# Substitutions in a nanobody directed at a helix-turn-helix regulator

The starting design was a 120-residue nanobody modelled against a helix-turn-helix transcriptional regulator from Gammaproteobacteria.

Target sequence: MRVINTAGTEIRLKSQEVCIIWFLMTGMKPRDISLFLQITEQNVSYYKRKTMKKLQVKNNFEFFSWFRCNRSMFNSEKAESYILKRSEF

Starting nanobody: QWQLVESGGGLVQAGGSLRLSCTASGFTVSRKYMAWYRQTAGNEREWVAFIFRRGPTFYAKSVKGRFTISRDNAKNTVYLQMNSLKPEDTAVYYCATENDDPSSGSLDHWGQGTPVTVSS

Folding the sequences together gives this model.
Amino acid sequence: MRVINTAGTEIRLKSQEVCIIWFLMTGMKPRDISLFLQITEQNVSYYKRKTMKKLQVKNNFEFFSWFRCNRSMFNSEKAESYILKRSEF
Amino acid sequence: QWQLVESGGGLVQAGGSLRLSCTASGFTVSRKYMAWYRQTAGNEREWVAFIFRRGPTFYAKSVKGRFTISRDNAKNTVYLQMNSLKPEDTAVYYCATENDDPSSGSLDHWGQGTPVTVSS
């Protein structure tokens, strides 16, 4: 998925990054995300930080603010599709 | 005009069961994810369960094996069957779905909540 970061630069988010952002923004805790995606909590934190670097946001306030401005680009269908692919494998 | 109305909460003894209902109006539950959250006084809302549009269900670790989310498309209603209830499950339970209004800035659309009290 292609998005505009806080510097006005187009960047690409991979399907796993989109899925993790979506779950974080729904209020799911990292432990539940990790169990759900079958990755470690450290990996959830790693993907969160990697995404924040691509977006050029320094903290959670800037991250949530960016997401709210770009909310229309995110929906449950992308997260669901990623999950269904993983459960099939 | 989008509304979610939770019901079925109440007082129950530990080890007991309750079934919560969430009836939607203004949209179809089959076209969105539906979720249950809960909140205790002074704390942030905690995710409990998801059901995705295509049917996969997921649960928080604290409730997995005890709670079941399901959907009845004909009644436009989502359920949370809560078994083996513990005092820690005492909370106000909210159903939620995606908020389609990008101007709101909110991630989810919520009901008013239904209180559940589990006595020891």
């Amino acid at each position: 998925m292609r998005v505009i970061n806080t510097a006005g630069t187009e960047i690409r988010l991979k399907s796993q990054e989109v899925c993790i952002i979506w779950f974080l923004m729904t209020g799911m805790k990292p432990r539940d995300i990790s169990l759900f995606l079958q990755i470690t909590e450290q990996n959830v934190s790693y993907y969160k930080r990697k995404t924040m670097k691509k977006l050029q946001v320094k903290n959670n306030f800037e991250f949530f603010s960016w997401f709210r401005c770009n909310r229309s680009m995110f929906n449950s269908e992308k997260a669901e599709s990623y999950i269904l692919k993983r459960s099939e494998f | 005009q989008w509304q979610l109305v939770e019901s079925g909460g109440g007082l129950v003894q530990a080890g007991g069961s309750l079934r919560l209902s969430c009836t939607a109006s203004g949209f179809t539950v089959s076209r969105k994810y539906m979720a249950w959250y809960r909140q205790t006084a002074g704390n942030e809302r905690e995710w409990v369960a998801f059901i995705f549009r295509r049917g996969p269900t997921f649960y928080a670790k604290s409730v997995k094996g005890r709670f079941t989310i399901s959907r009845d498309n004909a009644k436009n209603t989502v359920y949370l069957q809560m078994n083996s209830l513990k005092p820690e499950d005492t909370a106000v339970y909210y159903c939620a779905t995606e908020n389609d209004d990008p101007s709101s800035g909110s991630l989810d659309h919520w009901g008013q909540g239904t209180p559940v009290t589990v006595s020891s």

All structures and binding changes described here were computed predictions, not measurements. Residues are numbered sequentially along each chain, without an antibody numbering scheme.

The nanobody sat on a mostly helical surface. Its Y33 in CDR1 and F50, F52 and F58 in CDR2 covered a hydrophobic patch that included target W22, F23, F36 and I83. Binder R53 and R54 formed salt bridges with target E77 and E80. The framework met target T26, M28, D32 and L35, while CDR3 reached target M25, F67, R71 and S76. Each variant was made from, and compared with, the best design so far, called the baseline.

1. The substitutions F52Y and L107Q were made together. F52 had rested against target W22, F23, S76, E80 and I83, and L107 against target M25, F67 and R71. The predicted interaction lost strength against the baseline. The variant could not be placed reliably, so its contacts were unknown. Adding polar groups to largely hydrophobic sites may have been costly, but neither substitution could be blamed alone.

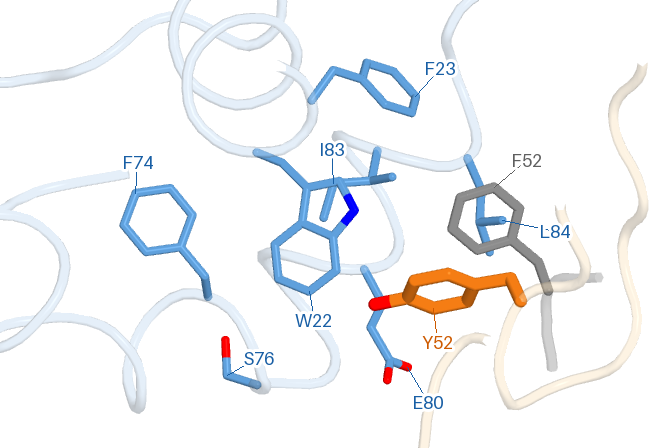
F52Y is shown with the old side chain in gray, the new one in orange, and target residues including W22, F23 and I83 in blue. Only one of the repeated predictions is pictured each time, with dashes for its possible hydrogen bonds; only those that persist from model to model count as bonds in the text.

2. P56I and F58V changed CDR2, where P56 had touched target L84 and F58 had touched target F36 and I83. With both applied, predicted binding was enhanced, and the pair was carried forward. I56 reached target E80, I83 and L84, while V58 kept only F36. Broader packing by isoleucine may have helped, as may reduced bulk at position 58.

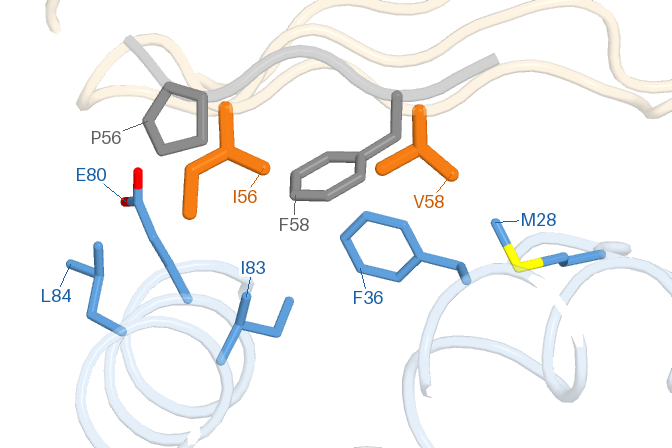
P56I and F58V are shown with target M28, F36, E80, I83 and L84.

3. The binder was altered by D108L, at a CDR3 position with no stable target contact. Its modelled grip tightened, making this the baseline. L108 made no stable contact either, but binder E98 gained a hydrogen bond to target W22, and target T26 packed against binder L107 instead of F50. The benefit was probably indirect, perhaps through the way CDR3 settled.

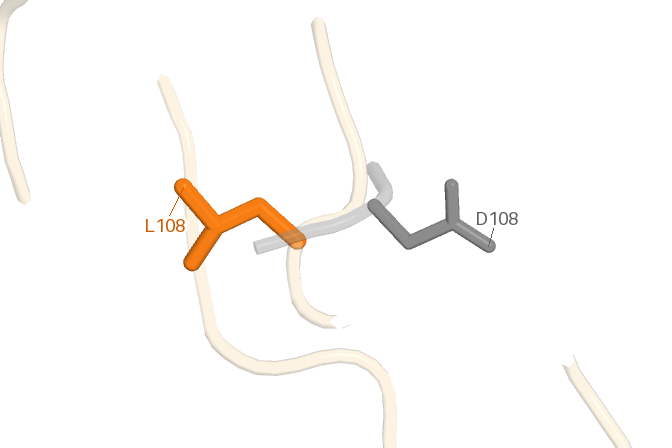
D108L is shown with no target residue close enough to draw.

4. Y33F was paired with D100Y. Y33 had lain against target W22 and S76, while D100 in CDR3 had only grazed target R71. The variant was predicted to be affinity-enhancing, and both substitutions were kept. Each new residue made the same contacts as its predecessor, so the contacts did not explain the gain.

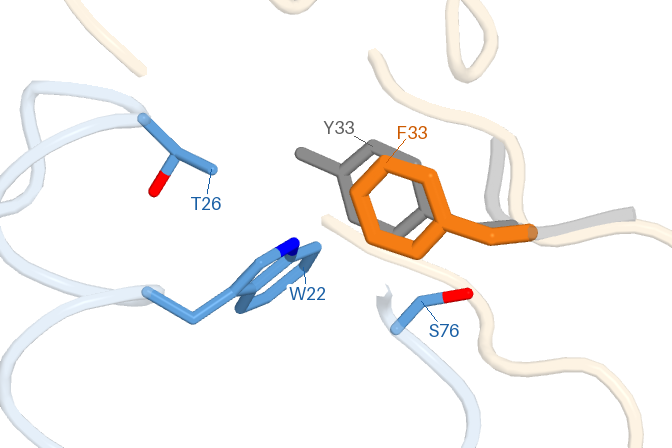
Y33F is shown with target W22, T26 and S76.

5. F33W and R54H came together. F33 had contacted target W22 and S76, and R54 had packed against target E80 and L84, with a backbone hydrogen bond to E80. Relative to the baseline, the pair made a far poorer predicted binder. W33 kept only W22, and H54 merely brushed L84. Binder F52 lost target F23 and S76, and I56 lost target I83, although F50 and R53 gained some packing. The bulkier ring, the missing arginine, or both may have disturbed the central patch.

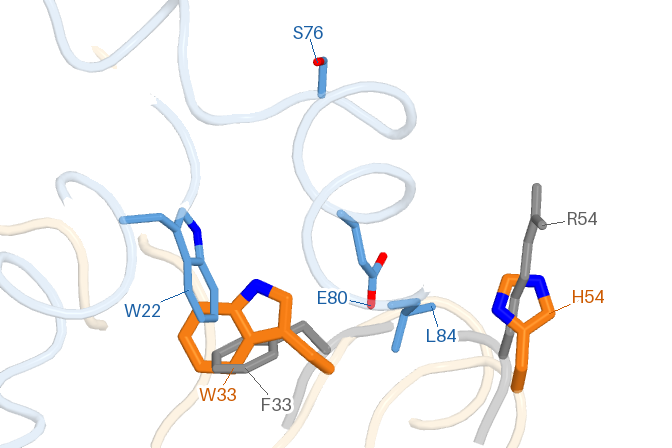
F33W and R54H are shown with target W22, S76, E80 and L84.

6. F33Y returned a hydroxyl to the ring lying against target W22 and S76. Introduced alone, it compromised predicted affinity. Y33 held both contacts, but binder N99 lost its backbone hydrogen bond to target R71. This isolated a preference for phenylalanine in this background, possibly because the hydroxyl was awkward to accommodate, and suggested that Y33F had contributed in variant 4.

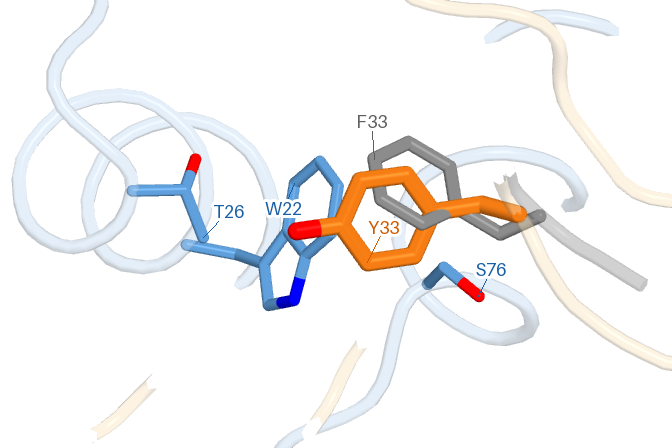
F33Y is shown with target W22, T26 and S76.

7. V58G removed a CDR2 side chain that had leaned on target F36. The computed interaction gained strength, and the variant became the baseline. G58 hardly reached F36, but binder F50 gained target M28 and F36 while giving up W22, against which binder E98 now packed. Binder K61 also no longer sat near the like-charged target R31. Removing the valine seemingly let its neighbours fit better.

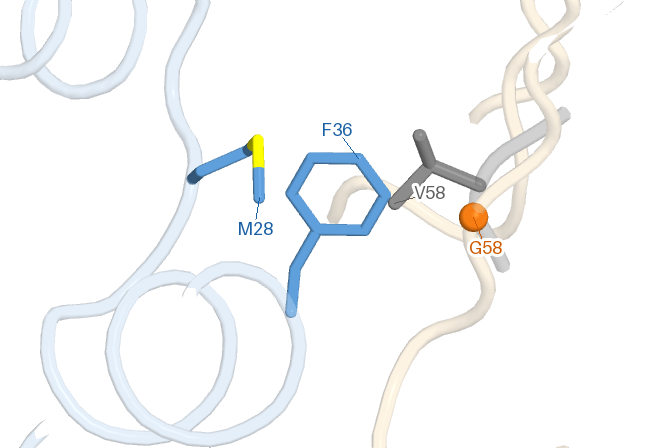
V58G is shown with target M28 and F36.

8. F33P replaced the CDR1 ring that contacted target W22 and S76. With it applied, predicted binding was reduced. P33 retained S76 but lost W22. Proline was probably too short to reach the tryptophan, and it may also have constrained the backbone unfavorably.

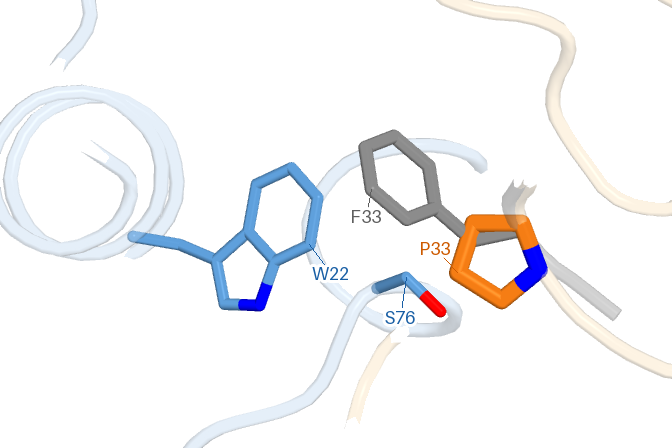
F33P is shown with target W22 and S76.

9. The binder was altered by L108H, where leucine by now lightly touched target T26. Its modelled grip stayed about as it was, and the baseline stood. H108 packed against T26, binder L107 traded T26 for target R71, and framework E46 gained a salt bridge with target K29. Binder K61 again approached target R31, so gains and losses may have cancelled.

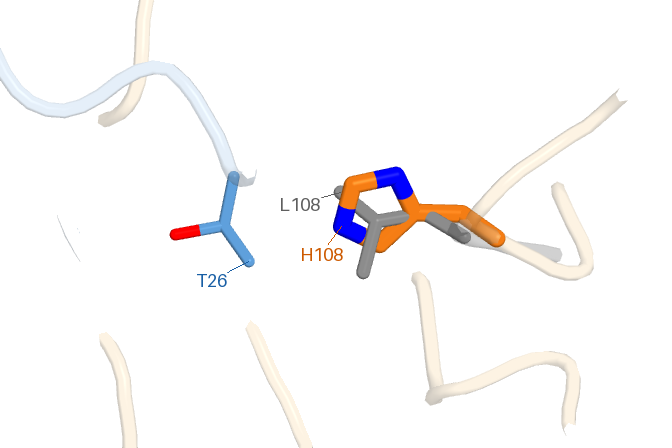
L108H is shown with target T26.

10. E98Y replaced a CDR3 glutamate that had hydrogen-bonded to target W22 and S76 and packed against both and N75. The variant was predicted to be affinity-preserving and was not adopted. Y98 lay against target W22, T26, F67 and F74 and hydrogen-bonded to the backbone of target R71. Aromatic packing and the new bond apparently compensated for the lost polar network.

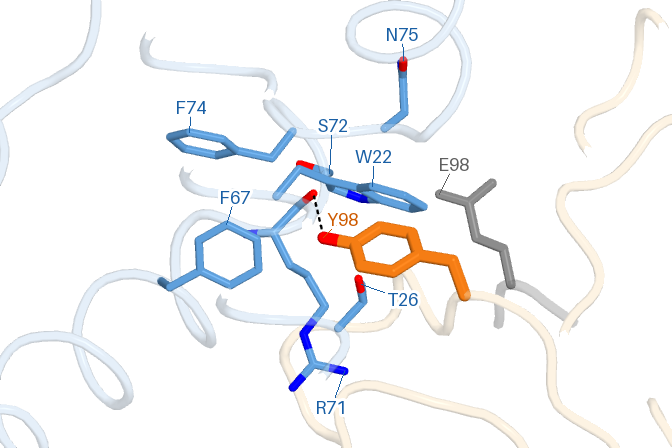
E98Y is shown with target residues including W22, T26, F67, R71 and F74.

11. Y59D was combined with L107F. Y59 in CDR2 had skimmed target L35, and L107 had sat against target M25, T26 and F67. Relative to the baseline, which was retained, the pair made a roughly equivalent predicted binder. D59 had no lasting contact, while F107 kept the leucine's partners and added target W22. This site seemed to have room for a larger hydrophobic group.

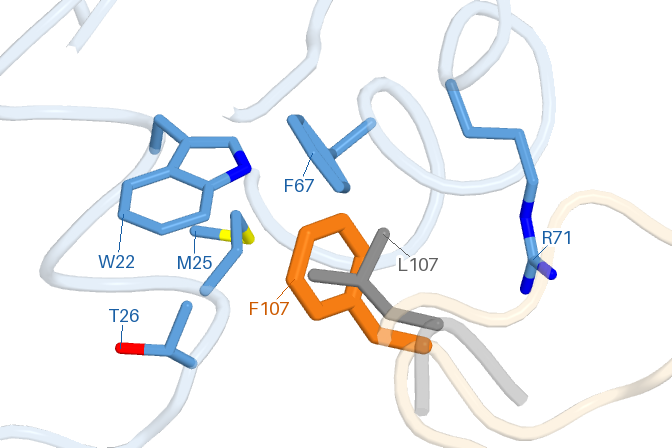
L107F is shown with target W22, M25, T26, F67 and R71.

12. S106D changed a CDR3 serine that had a backbone hydrogen bond to target R71. Predicted affinity was conserved, and the baseline stayed. D106 kept that bond, which presumably depended little on the side chain. Placing an acid near the arginine produced no salt bridge.

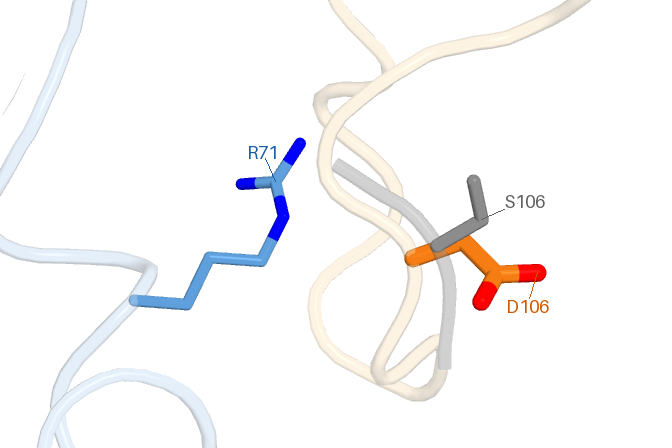
S106D is shown with target R71.

13. D101G removed a CDR3 side chain at a position in marginal contact with target R71. The modelled interaction kept about the strength of the baseline without displacing it. G101 had no stable contact, suggesting that the aspartate had contributed little.

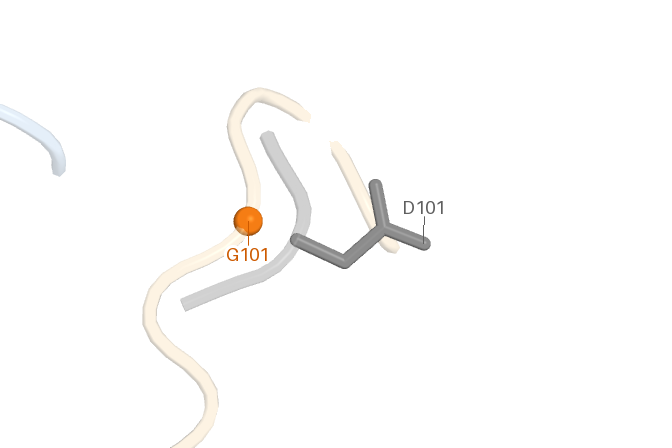
D101G is shown with no target residue near enough to draw.

14. F33Y was paired with F50L. F33 had touched target W22 and S76, and F50 had touched target F23, M28 and F36. With both applied, predicted binding was maintained, and the baseline was unchanged. Y33 kept its partners, L50 retained only F36, and binder F52 gained F36. Because F33Y alone had hurt in variant 6, its cost apparently depended on context. Either F50L or the intervening V58G could have offset it.

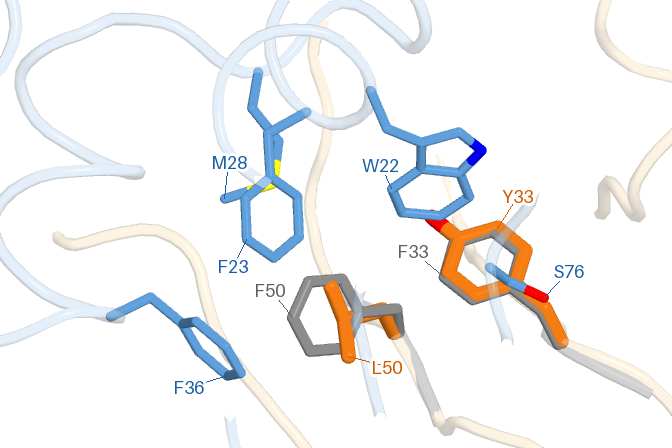
F50L and F33Y are shown with target W22, F23, M28, F36 and S76.

15. The binder was altered by F33I, replacing the ring beside target W22 and S76. Its predicted grip loosened. I33 still touched both residues, so the contacts alone did not explain the loss. A branched aliphatic group may have matched the tryptophan less well than a flat ring.

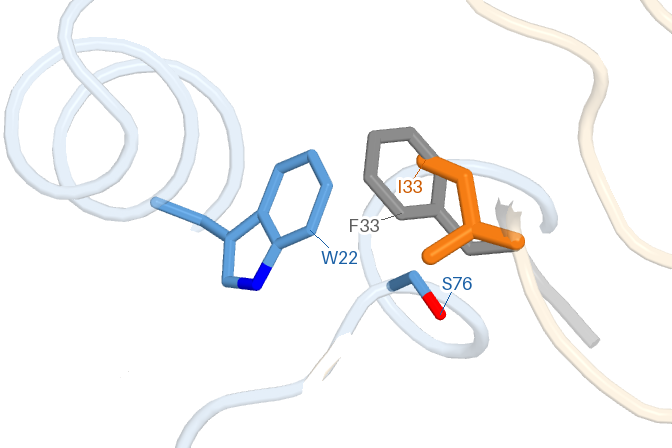
F33I is shown with target W22 and S76.

16. S104H and S106Q replaced CDR3 serines that each had a backbone hydrogen bond to target R71. The variant was computed to be affinity-preserving and was not carried forward. Both new residues only grazed R71, which suggested that those bonds were dispensable.

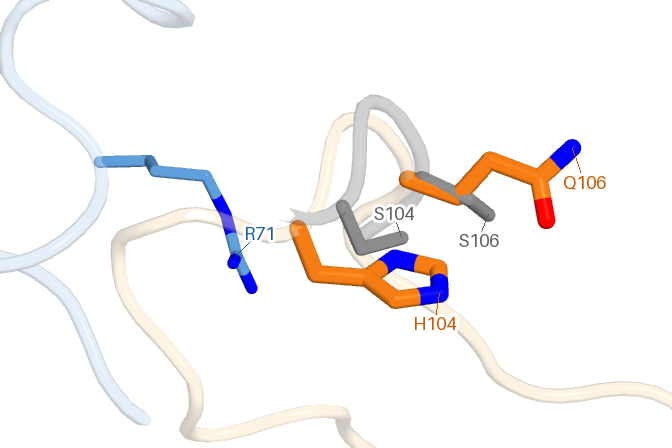
S104H and S106Q are shown with target R71.

17. Y100W enlarged a CDR3 residue that had brushed target R71, N75 and S76. It made the nanobody a predicted equal of the baseline, which remained in place. W100 made no persistent contact, consistent with a peripheral position where extra surface offered little.

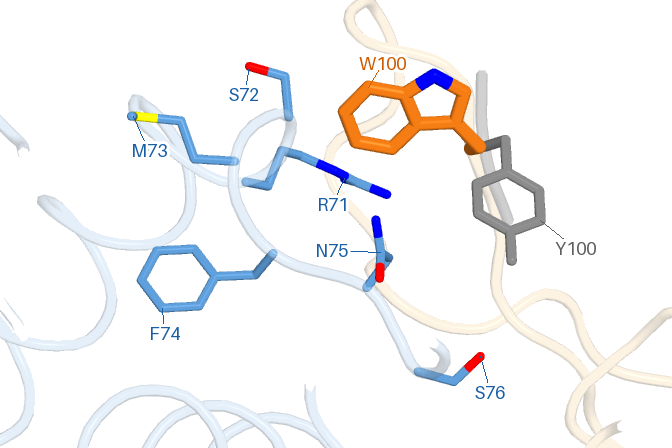
Y100W is shown with target residues including R71, N75 and S76.

18. F50E put an acid in place of the CDR2 ring nestled against target F23, M28 and F36. Predicted affinity was compromised. E50 made only glancing contact with those residues and target W22, and binder R54 lost its packing against target L84. Leucine had been tolerated here in variant 14, so the likelier problem was charge in a hydrophobic site rather than loss of the ring alone.

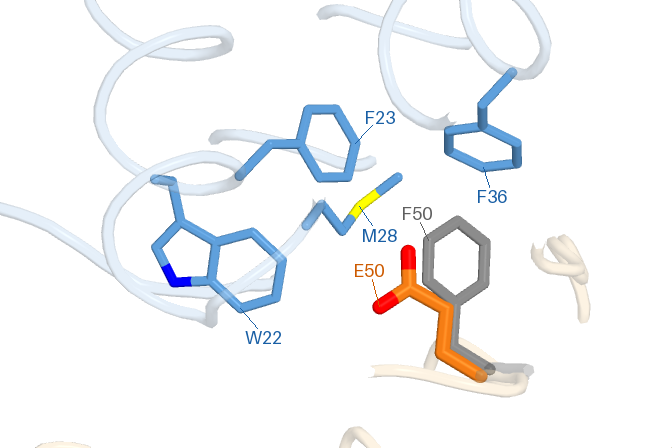
F50E is shown with target W22, F23, M28 and F36.

The best design overall was variant 7, which differed from the start by Y33F, P56I, F58G, D100Y and D108L. Its predicted binding was far better than that of the start, and its interface was modelled with confidence.

Final nanobody: QWQLVESGGGLVQAGGSLRLSCTASGFTVSRKFMAWYRQTAGNEREWVAFIFRRGITGYAKSVKGRFTISRDNAKNTVYLQMNSLKPEDTAVYYCATENYDPSSGSLLHWGQGTPVTVSS

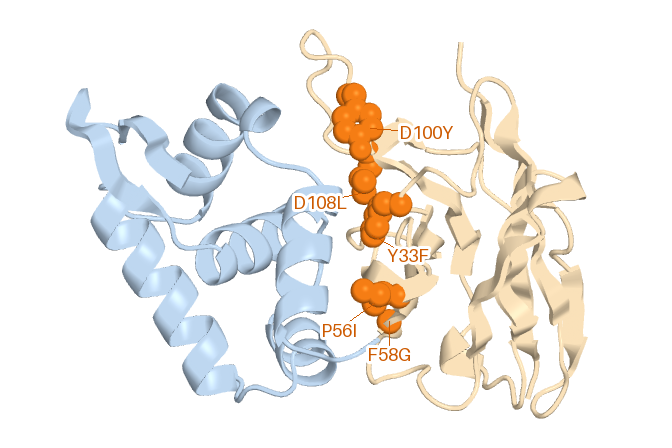
The whole final complex is shown with the target in pale blue, the binder in pale orange, and side chains that differ from the start as orange spheres.

For this target, the predictions favored hydrophobic cover over its W22, F23, M28, F36, I83 and L84, supplied by binder F33, F50, F52 and I56. Phenylalanine was the most dependable choice at position 33, position 50 appeared to need a nonpolar side chain, and glycine was preferred to valine at 58. Around this core, the best design kept R53 and R54 beside target E77 and E80, framework contacts through Y37, W47 and K61, and a hydrophobic residue at 107 against target M25 and F67. Position 98 accepted glutamate or tyrosine, leucine outperformed aspartate at 108 with histidine about equal to leucine, and the CDR3 edge near target R71 tolerated varied side chains.

The predictions disfavored an acid at binder position 50 and proline or isoleucine at 33, where tyrosine depended on context. They also disfavored F52Y with L107Q and, most strongly, F33W with R54H, although these substitutions were judged only as pairs.